# Editing an antibody Fv against an alphaproteobacterial RNA-binding protein

The binder covers a helix and the neighboring strands and loops of an RNA-binding protein from Alphaproteobacteria. This surface mixes nonpolar leucine, alanine and phenylalanine with acidic side chains and arginines.

Target sequence: MKPGRQRLDKWLWFTRFARSRSLAAALVEDGFVRVNGTRIDNPAKGIAIGDVVTVAAAHGTAAVRVIALGERRGPAPEAQRLYADLSAGRNAVPDDQD

Starting Fv: VH: QVQLQESGPGLVKPSETLSLTCTVSGFLIDAYFYHWVRQAPGKGLEWLGVISTDGITFYNTPFTSRLTISVDTSKNQFSLKLSSVTAADTAVYYCARGRLSGIEHWGQGTLVTVSS VL: EIVLTQSPDFQSVTPKEKVTITCRASQSVSKHLHWYQQKPDQSPKLLIKHASTLQSGIPSRFSGSGSGTDFTLTINSLEAEDAATYYCQQNEPLPKTFGQGTKLEIK

Computed backbone of the complex, before any changes:
């Protein structure tokens, strides 16, 4: 992995878009996730600060800009600092808000 | 080998809500997605929607206003509610699970008839 | 929404023949195209993932090819047990869609 890049599945796990690394990989593989408007089906795809990640869901699409790469899966306030929410309102948000 | 089993009423009145439950042998697995697919008599397969173990859903476009899919990981179940049914909703309903974009394991299906 | 059009709708076939079923997508689905077999009064069964990956337990007489918009399922030496309806299914974007089906019957 190039410096300044992080696996998409790991980042989705660190940000709490998925409860587990396996679910994060499954979301990517099954077509729920776009990076900069393009479907990414490789969970190992490297993403970087400034990329726009989109997660499709029934109640809306979560669109976020990568603000930081993660080092661990921390509590929800720490996870939320990794991205800026570009969406208005209704999204597939992380379950762990606290 | 995983088994999926649909359960629920086989007869539903028009304008009411169709409600089905799928029970999965063993645990619900994060690497898999859980689907509902239906087949009207003599017709092809129609994908309704999908749910993750984390509750992330996606519904097929015609059903976005009427369909709710839910998951209960403690019971190893996921469910379907389809509101405001008509005769056009008469079909065999399958629950299924899959990974890597395919739908690998299917229940036996249950016929639901919408009739007065 | 991606429309998948299968050809033919129906084919009457003789055992040991080579059978080819096509699936055409209304726009590119890359390799996110899967094939299913459904025998009468049974649930669908996944045969092939990602255009060409044969699933465990599926006889080697089945194969798939294609990418983009044009895909083919081939049965290289048909057996009587292959009488069924075959469906293609895409997942390049959600929602997932199925082709209309191809019914094979034995002469």
């Amino acid at each position: 992995m190039k410096p300044g890049r992080q696996r998409l599945d790991k980042w989705l796990w660190f940000t709490r878009f998925a409860r587990s690394r396996s679910l994060a990989a499954a979301l990517v593989e099954d077509g729920f996730v776009r990076v900069n408007g393009t479907r990414i089906d490789n969970p190992a795809k490297g993403i970087a600060i400034g990329d726009v990640v989109t997660v499709a869901a029934a109640h809306g699409t979560a669109a976020v800009r990568v603000i930081a790469l993660g080092e661990r899966r921390g509590p929800a306030p720490e996870a939320q600092r990794l991205y800026a929410d570009l969406s208005a309102g209704r999204n597939a948000v992380p379950d762990d808000q606290d | 080998q995983v088994q999926l089993q649909e359960s629920g009423p086989g007869l539903v009145k028009p304008s009411e809500t169709l409600s089905l439950t799928c029970t999965v042998s063993g645990f619900l697995i994060d690497a898999y997605f859980y689907h509902w697919v239906r087949q009207a008599p003599g017709k092809g397969l129609e994908w309704l929607g999908v749910i993750s173990t984390d509750g992330i859903t996606f519904y097929n476009t015609p059903f976005t206003s009427r369909l709710t899919i839910s998951v209960d990981t403690s019971k190893n179940q996921f469910s379907l509610k389809l509101s405001s049914v008509t005769a056009a909703d008469t079909a065999v309903y399958y629950c299924a699970r899959g990974r890597l974009s395919g739908i690998e394991h299917w229940g036996q299906g249950t016929l639901v008839t919408v009739s007065s | 929404e991606i429309v998948l059009t299968q050809s033919p709708d129906f084919q009457s076939v003789t055992p040991k023949e080579k059978v080819t079923i096509t699936c055409r997508a209304s726009q590119s689905v890359s390799k996110h195209l899967h094939w299913y077999q459904q025998k009468p009064d049974q649930s669908p069964k996944l045969l092939i993932k990602h255009a060409s990956t044969l699933q465990s337990g599926i006889p080697s007489r089945f194969s798939g090819s294609g990418s983009g918009t044009d895909f083919t399922l081939t049965i290289n030496s048909l057996e009587a047990e292959d009488a069924a309806t075959y469906y293609c299914q895409q997942n390049e974007p959600l929602p997932k869609t199925f082709g209309q089906g191809t019914k094979l019957e034995i002469k």

All structures and binding outcomes here come from computation, and none has been checked by experiment. Numbering is sequential along each chain. Binder residues are labelled VH or VL, and residues without a chain label belong to the target. Each mutant is built from, and compared with, the best design so far.

## VH F58V and VL L94Y

What happens when one nonpolar side chain shrinks and another grows?

Prediction: The modelled interface deteriorates sharply. In the starting design, VH Phe58 rests against target Ala56 and Ala57, and VL Leu94 against target Phe32. Valine may leave a gap or tyrosine may crowd the site, but the mutant cannot be placed reliably enough to tell.

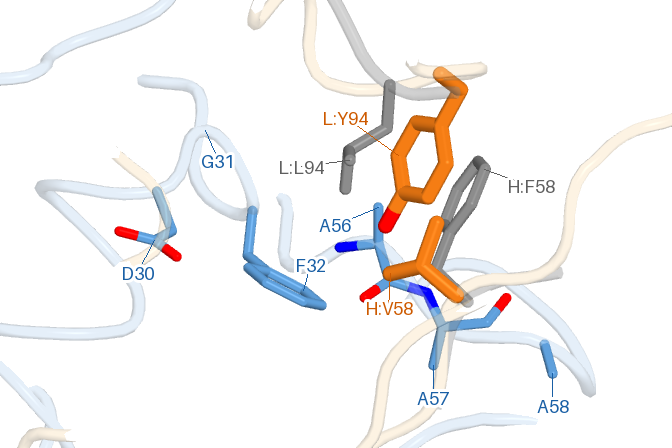
VL L94Y and VH F58V are laid onto the earlier pose, with old side chains gray, new ones orange, and target residues, including Phe32, Ala56 and Ala57, blue. Throughout, dashed lines are the polar contacts of just the one model drawn; some don't hold up in repeat predictions, and the text doesn't count them.

## VH F58N and VL P93D

How do polar replacements fare in CDR-H2 and CDR-L3?

Prediction: This mutant is a poorer predicted binder. VH Asn58 only grazes the alanines that the ring covered, while VL Asp93 turns proline's faint contact with target Arg34 into a salt bridge. Hydrogen bonds around target Asp30 rearrange, and VH Ser101 loses its bond to Arg39. The losses may outweigh the new charge pair.

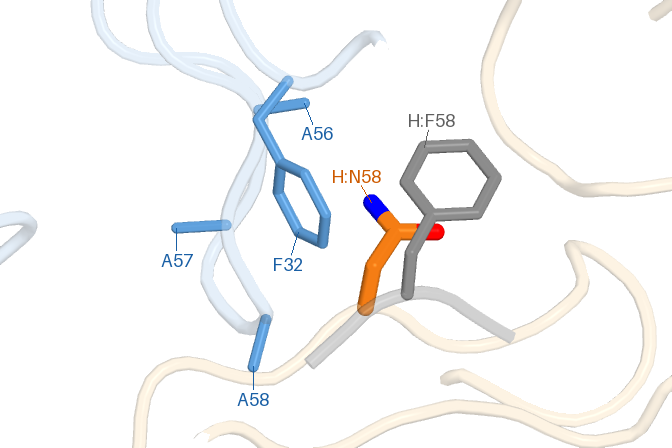
VH F58N is shown with target Phe32, Ala56, Ala57 and Ala58.

## VH A31T and VH D54Y

What do larger side chains do near the start of the target helix?

Prediction: The calculation strongly disfavors them. VH Ala31 lightly touches target Ser22 and Ala26, while VH Asp54 makes a salt bridge to Arg19 and a hydrogen bond to its backbone. Tyrosine cannot supply that charge, a possible cause, though the mutant's pose is uncertain.

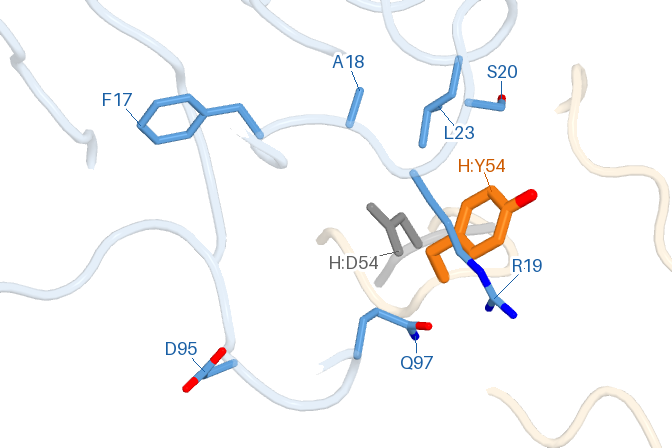
VH D54Y appears beside target Arg19, Ser20 and Leu23.

## VH T57S and VL E92N

What follows from trimming these polar side chains?

Prediction: The mutant scores far below the start, with no dependable pose. VH Thr57 bonds to target Ala58 backbone to backbone, which serine could also do. VL Glu92 forms a salt bridge with target Arg39, which the shorter, neutral asparagine cannot replace.

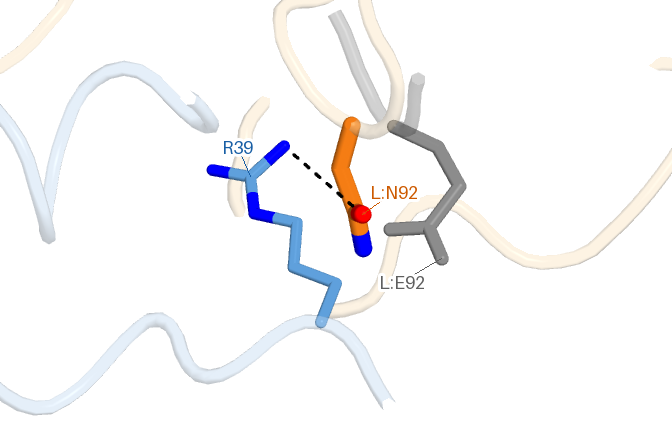
VL E92N is drawn with target Arg39.

## VH T57M and VH F58V

How does CDR-H2 respond to neighboring edits?

Prediction: The pair is expected to impair binding severely. The original residues hold the target's Ala56 to Ala58 stretch through a backbone hydrogen bond and ring packing. Changing both may disturb that fit, but the new contacts cannot be read with confidence.

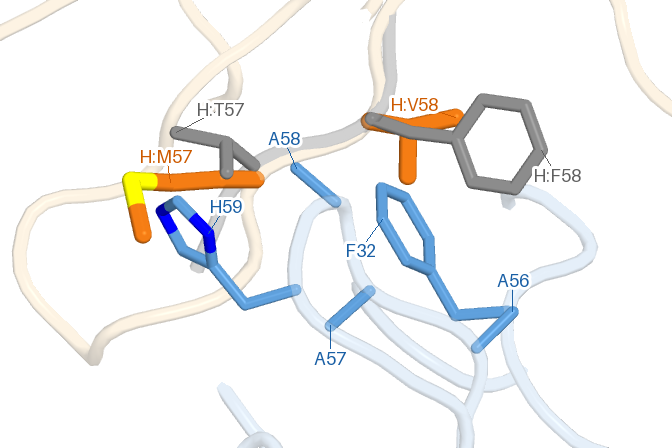
VH F58V and T57M are overlaid on the earlier pose near target Ala56, Ala57 and Ala58.

## VH T57S and VL E92Y

What if the serine edit is paired with an aromatic ring in CDR-L3?

Prediction: This is a much poorer predicted binder, and its placement is unresolved. Like asparagine, tyrosine removes the charge that VL Glu92 offers target Arg39. Both mutants also carry VH T57S beside target Ala58, so neither isolates the value of that salt bridge.

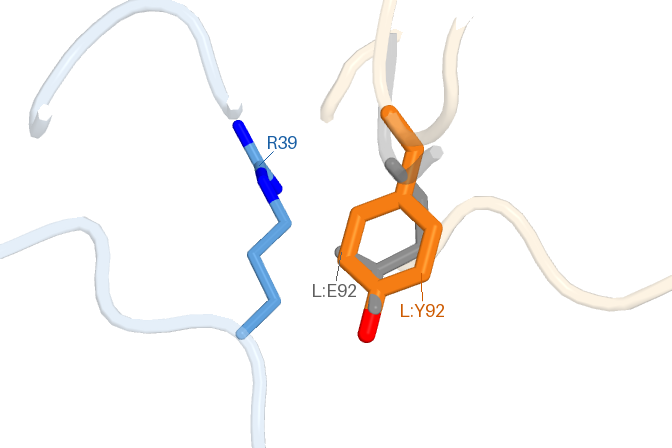
VL E92Y is shown next to target Arg39.

## VH R99Y and VL N91I

How do more hydrophobic residues fare near target Asp30?

Prediction: The modelled interface becomes far worse. VH Arg99 only brushes Asp30 in the start, while VL Asn91 bonds to that residue's backbone and, through its own backbone, to Arg39. Isoleucine has no side-chain hydrogen bond to offer, which may contribute, but no clear pose emerges.

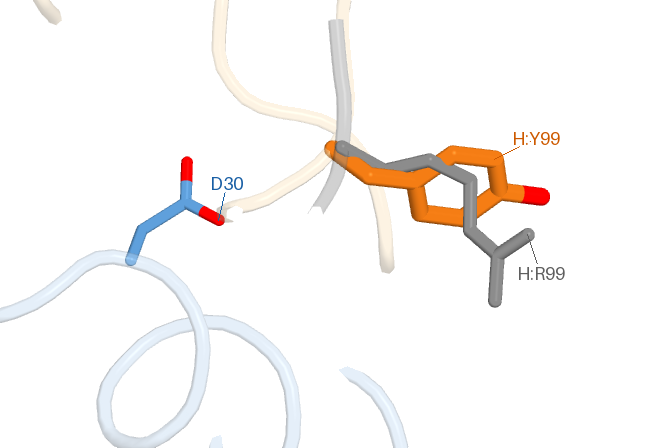
VH R99Y is laid onto the earlier pose beside target Asp30.

## VH D30G and VH S52N

What comes of removing one side chain and enlarging another?

Prediction: The combination is heavily disfavored by the calculation. VH Asp30 hydrogen-bonds to target Ser20, and VH Ser52 just reaches Leu23. Glycine may loosen its loop, and asparagine may sit poorly beside leucine. Without a trustworthy pose, both remain conjecture.

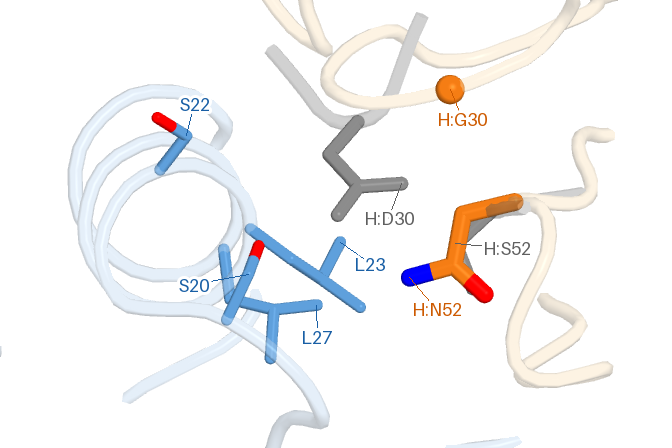
VH D30G and S52N are superimposed on the earlier pose with target Ser20, Ser22, Leu23 and Leu27.

## VH S52F and VH L100I

What do added bulk and altered branching do along the helix?

Prediction: The mutant ranks far below the start and finds no convincing pose. Phenylalanine may be too large where VH Ser52 skims target Leu23. VH Leu100 lies against Glu29 and bonds through its backbone to Asp30, an arrangement that branching nearer the backbone could strain.

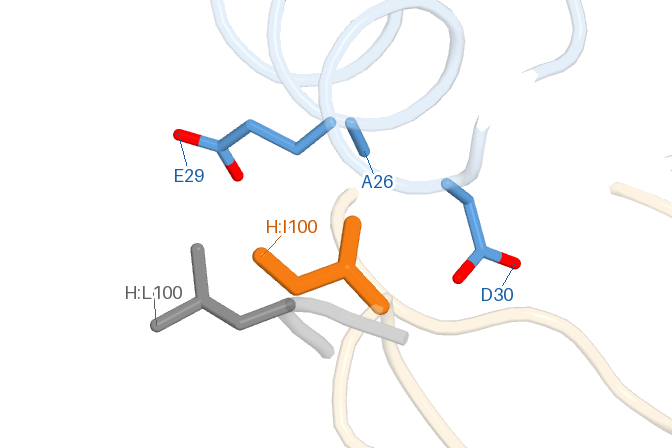
VH L100I appears with target Ala26, Glu29 and Asp30.

## VH D54E and VH T57K

How does CDR-H2 take a longer acid and an added lysine?

Prediction: Predicted binding falls steeply. Glutamate keeps the charge that VH Asp54 presents to target Arg19 but moves it outward. Lysine adds a positive charge where VH Thr57 meets the Ala58 backbone. Either could upset the fit, and the model is too uncertain to separate them.

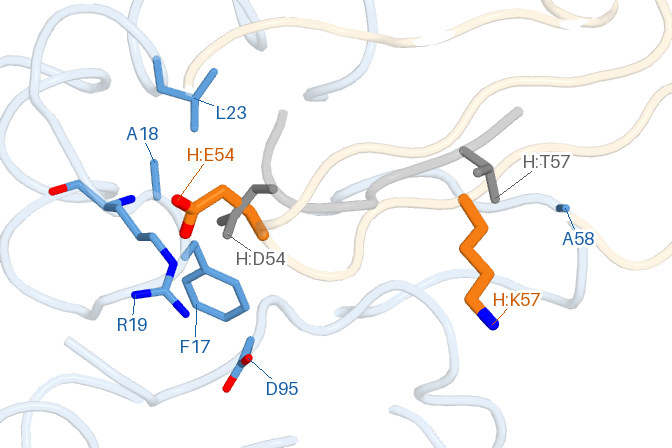
VH D54E and T57K are shown with target Arg19, Leu23 and Ala58.

## VH F58N and VL K96V

What happens when the asparagine edit accompanies the removal of a lysine?

Prediction: The modelled interface improves greatly, and both edits are carried forward. VH Asn58 trades ring packing on target Ala56 and Ala57 for light contact. VL Lys96 only grazes target Asp30, and valine has no steady partner. Elsewhere, VH Tyr32 gains contacts with Ser22 and Leu23, while VH Asp30, VH Leu100 and VH Ser101 lose some of theirs.

These contacts do not readily explain so large a gain. VH F58N is disfavored alongside VL P93D, which hints that VL K96V matters, but neither edit is tested alone.

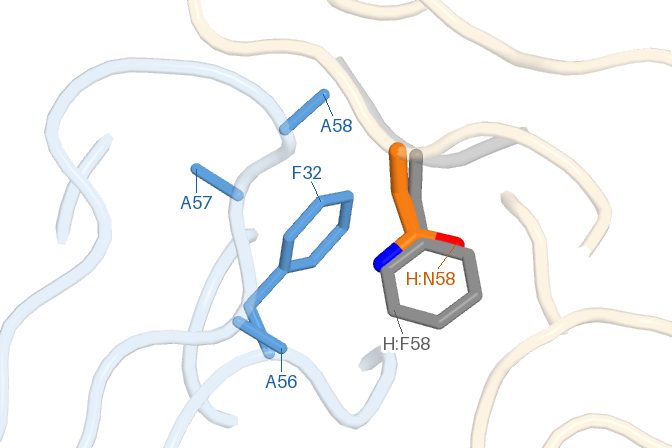
VH F58N is drawn near target Phe32 and Ala56 to Ala58.

## VL H32N and VL N91Q

What is the effect of exchanging hydrogen-bonding groups in VL?

Prediction: The mutant scores far below the best design so far. VL His32 lies against target Arg39 and bonds to it and Asp41, while VL Asn91 links Arg39 and the Asp30 backbone. The replacements are still polar, yet the pose becomes unreliable, suggesting that reach and geometry matter here.

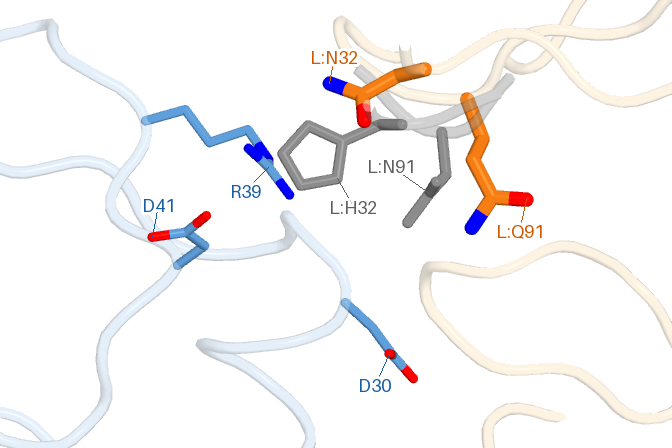
VL H32N and N91Q appear with target Asp30, Arg39 and Asp41.

## VH N58F and VH R99Q

What if phenylalanine returns while an arginine becomes glutamine?

Prediction: These edits are predicted to impair binding greatly. In the best design so far, VH Arg99 rests on target Ala26 and Asp30 and forms salt bridges with Glu29 and Asp30. Glutamine cannot match those charges. Restoring bulk at the lightly engaged VH Asn58 may also contribute, and no firm pose settles the question.

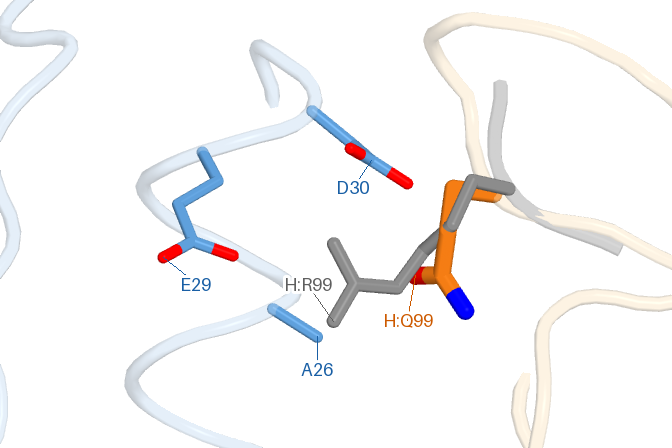
VH R99Q is overlaid on the earlier pose with target Ala26, Glu29 and Asp30.

## VH S52T and VH Y59L

What results from adding a methyl group and removing a ring?

Prediction: The modelled interface is about as good as before, and the edits are not kept. VH Thr52 meets target Leu23 more fully than serine does, while VH Leu59 retains little of tyrosine's contact with Ala58. VH Tyr32 loses its bond to Ser22, and VH Ile56 its packing against Leu27. Gains and losses may cancel.

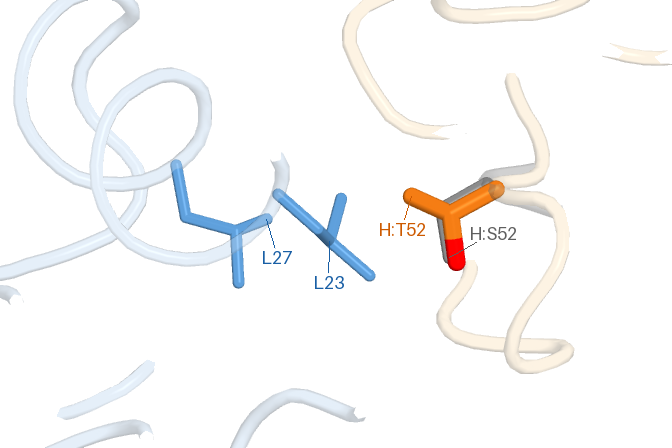
VH S52T is shown beside target Leu23 and Leu27.

## VH Y32Q and VL P93D

How does the CDR-L3 aspartate fare alongside a CDR-H1 glutamine?

Prediction: This mutant is a better predicted binder, and both edits are carried forward. VH Gln32 gives up tyrosine's contacts with target Ser22, Leu23 and Ala26. VL Asp93 forms a salt bridge with Arg34, which proline hardly reaches, and VL Glu92 gains a backbone hydrogen bond to Arg39.

Better pairing with the arginines may outweigh the lost helix contacts. However, the same salt bridge appears in the disfavored mutant combining VH F58N and VL P93D, so it does not guarantee a gain.

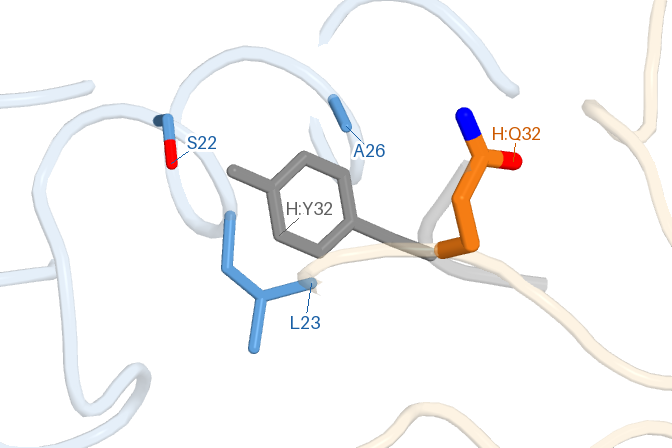
VH Y32Q appears with target Ser22, Leu23 and Ala26.

## VH R99E and VL H32R

What happens when one charge is reversed and another added?

Prediction: The calculation disfavors this mutant by a wide margin and cannot place it securely. Glutamate puts a negative charge where VH Arg99 pairs with target Glu29 and Asp30. Arginine puts a positive one where VL His32 meets Arg39. Repulsion is plausible at both sites.

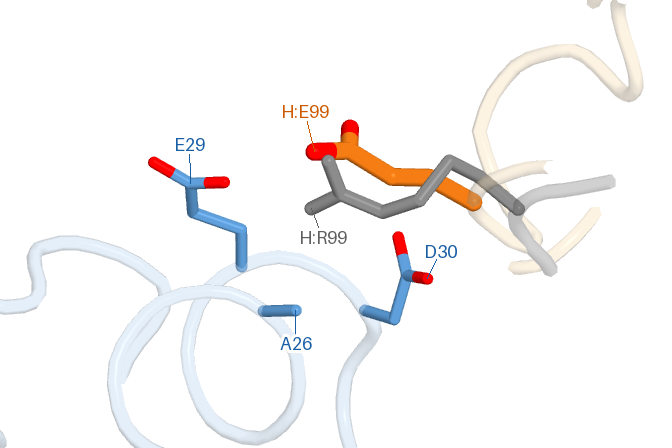
VH R99E is drawn with target Ala26, Glu29 and Asp30.

## VH D54I and VH Y59R

How does CDR-H2 fare with an acid removed and a base added?

Prediction: The modelled interface deteriorates. VH Ile54 still lies against target Arg19 and Leu23 but lacks aspartate's hydrogen bond to the Arg19 backbone. VH Tyr59 now rests against His59, which arginine only brushes. New contacts to Arg19 from VH Asp30 and VH Thr53 apparently fail to compensate.

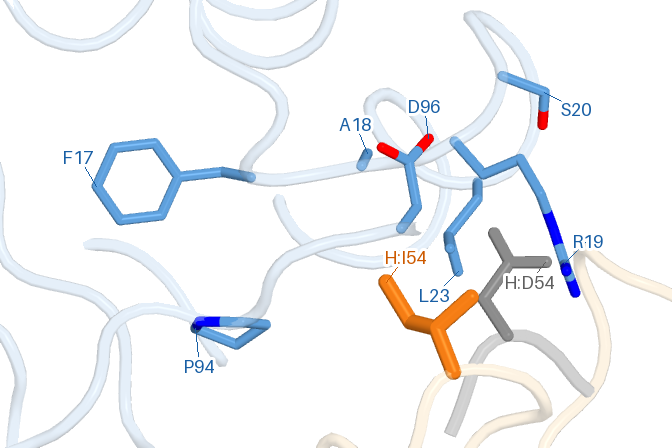
VH D54I is shown near target Arg19, Ser20 and Leu23.

## VH T57S and VL E92Y in the updated design

How does this earlier pair behave in its new setting?

Prediction: It scores below the best design so far, this time with interpretable contacts. VH Ser57 keeps the backbone bond to target Ala58. VL Tyr92 keeps the packing and backbone bond with Arg39 but loses glutamate's salt bridges to Arg34 and Arg39. Lost charge is the likelier cause, although the edits are not separated.

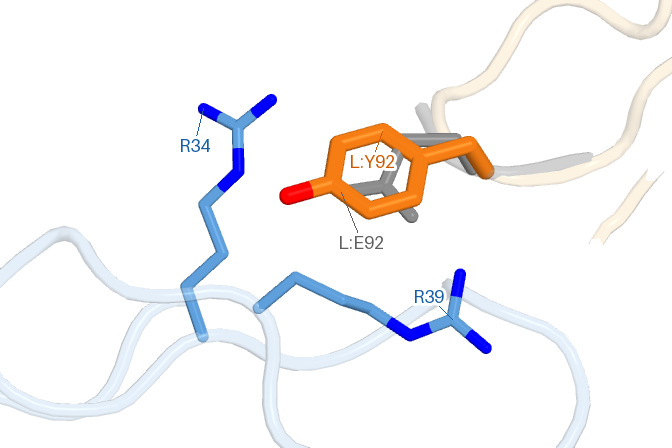
VL E92Y appears with target Arg34 and Arg39.

## The design with VH Y32Q, VH F58N, VL P93D and VL K96V

The best design overall carries these four edits. It is a far better predicted binder than the start, and its interface is modelled with confidence.

Final Fv: VH: QVQLQESGPGLVKPSETLSLTCTVSGFLIDAQFYHWVRQAPGKGLEWLGVISTDGITNYNTPFTSRLTISVDTSKNQFSLKLSSVTAADTAVYYCARGRLSGIEHWGQGTLVTVSS VL: EIVLTQSPDFQSVTPKEKVTITCRASQSVSKHLHWYQQKPDQSPKLLIKHASTLQSGIPSRFSGSGSGTDFTLTINSLEAEDAATYYCQQNEDLPVTFGQGTKLEIK

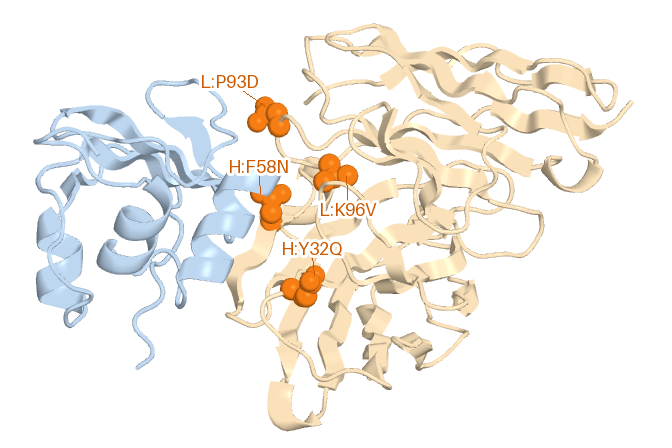
The whole final complex shows the target in pale blue, the binder in pale orange, and side chains that differ from the start as orange spheres.

## What this target wants from a binder

Because every mutant combines edits, preferences at single positions are inferences. The predictions favor matched charges: VH Arg99 against target Glu29 and Asp30, VL Glu92 against Arg34 and Arg39, and, in the final setting, VL Asp93 against Arg34. They also favor keeping the hydrogen-bonding side chains of VL His32, VL Asn91 and VH Asp54.

The target's nonpolar patch of Leu23, Ala26, Leu27 and Phe32 is covered by hydrophobic VH Phe33, VH Ile56, VH Leu100 and VL Leu94, with room for a small serine or threonine at VH position 52. VH Thr57 and VH Tyr59 hold target Ala58 and His59 through backbone bonding and packing. The largest predicted gain comes with VH Asn58 and VL Val96 together, although they make little direct contact.

The predictions argue against facing the target's charges with like charges, neutralizing VH Arg99 or VL Glu92, and putting large rings at VH positions 52 and 54 or VL position 94. Even conservative swaps at hydrogen-bonding positions appear in strongly disfavored mutants, so side-chain length deserves as much care as chemistry.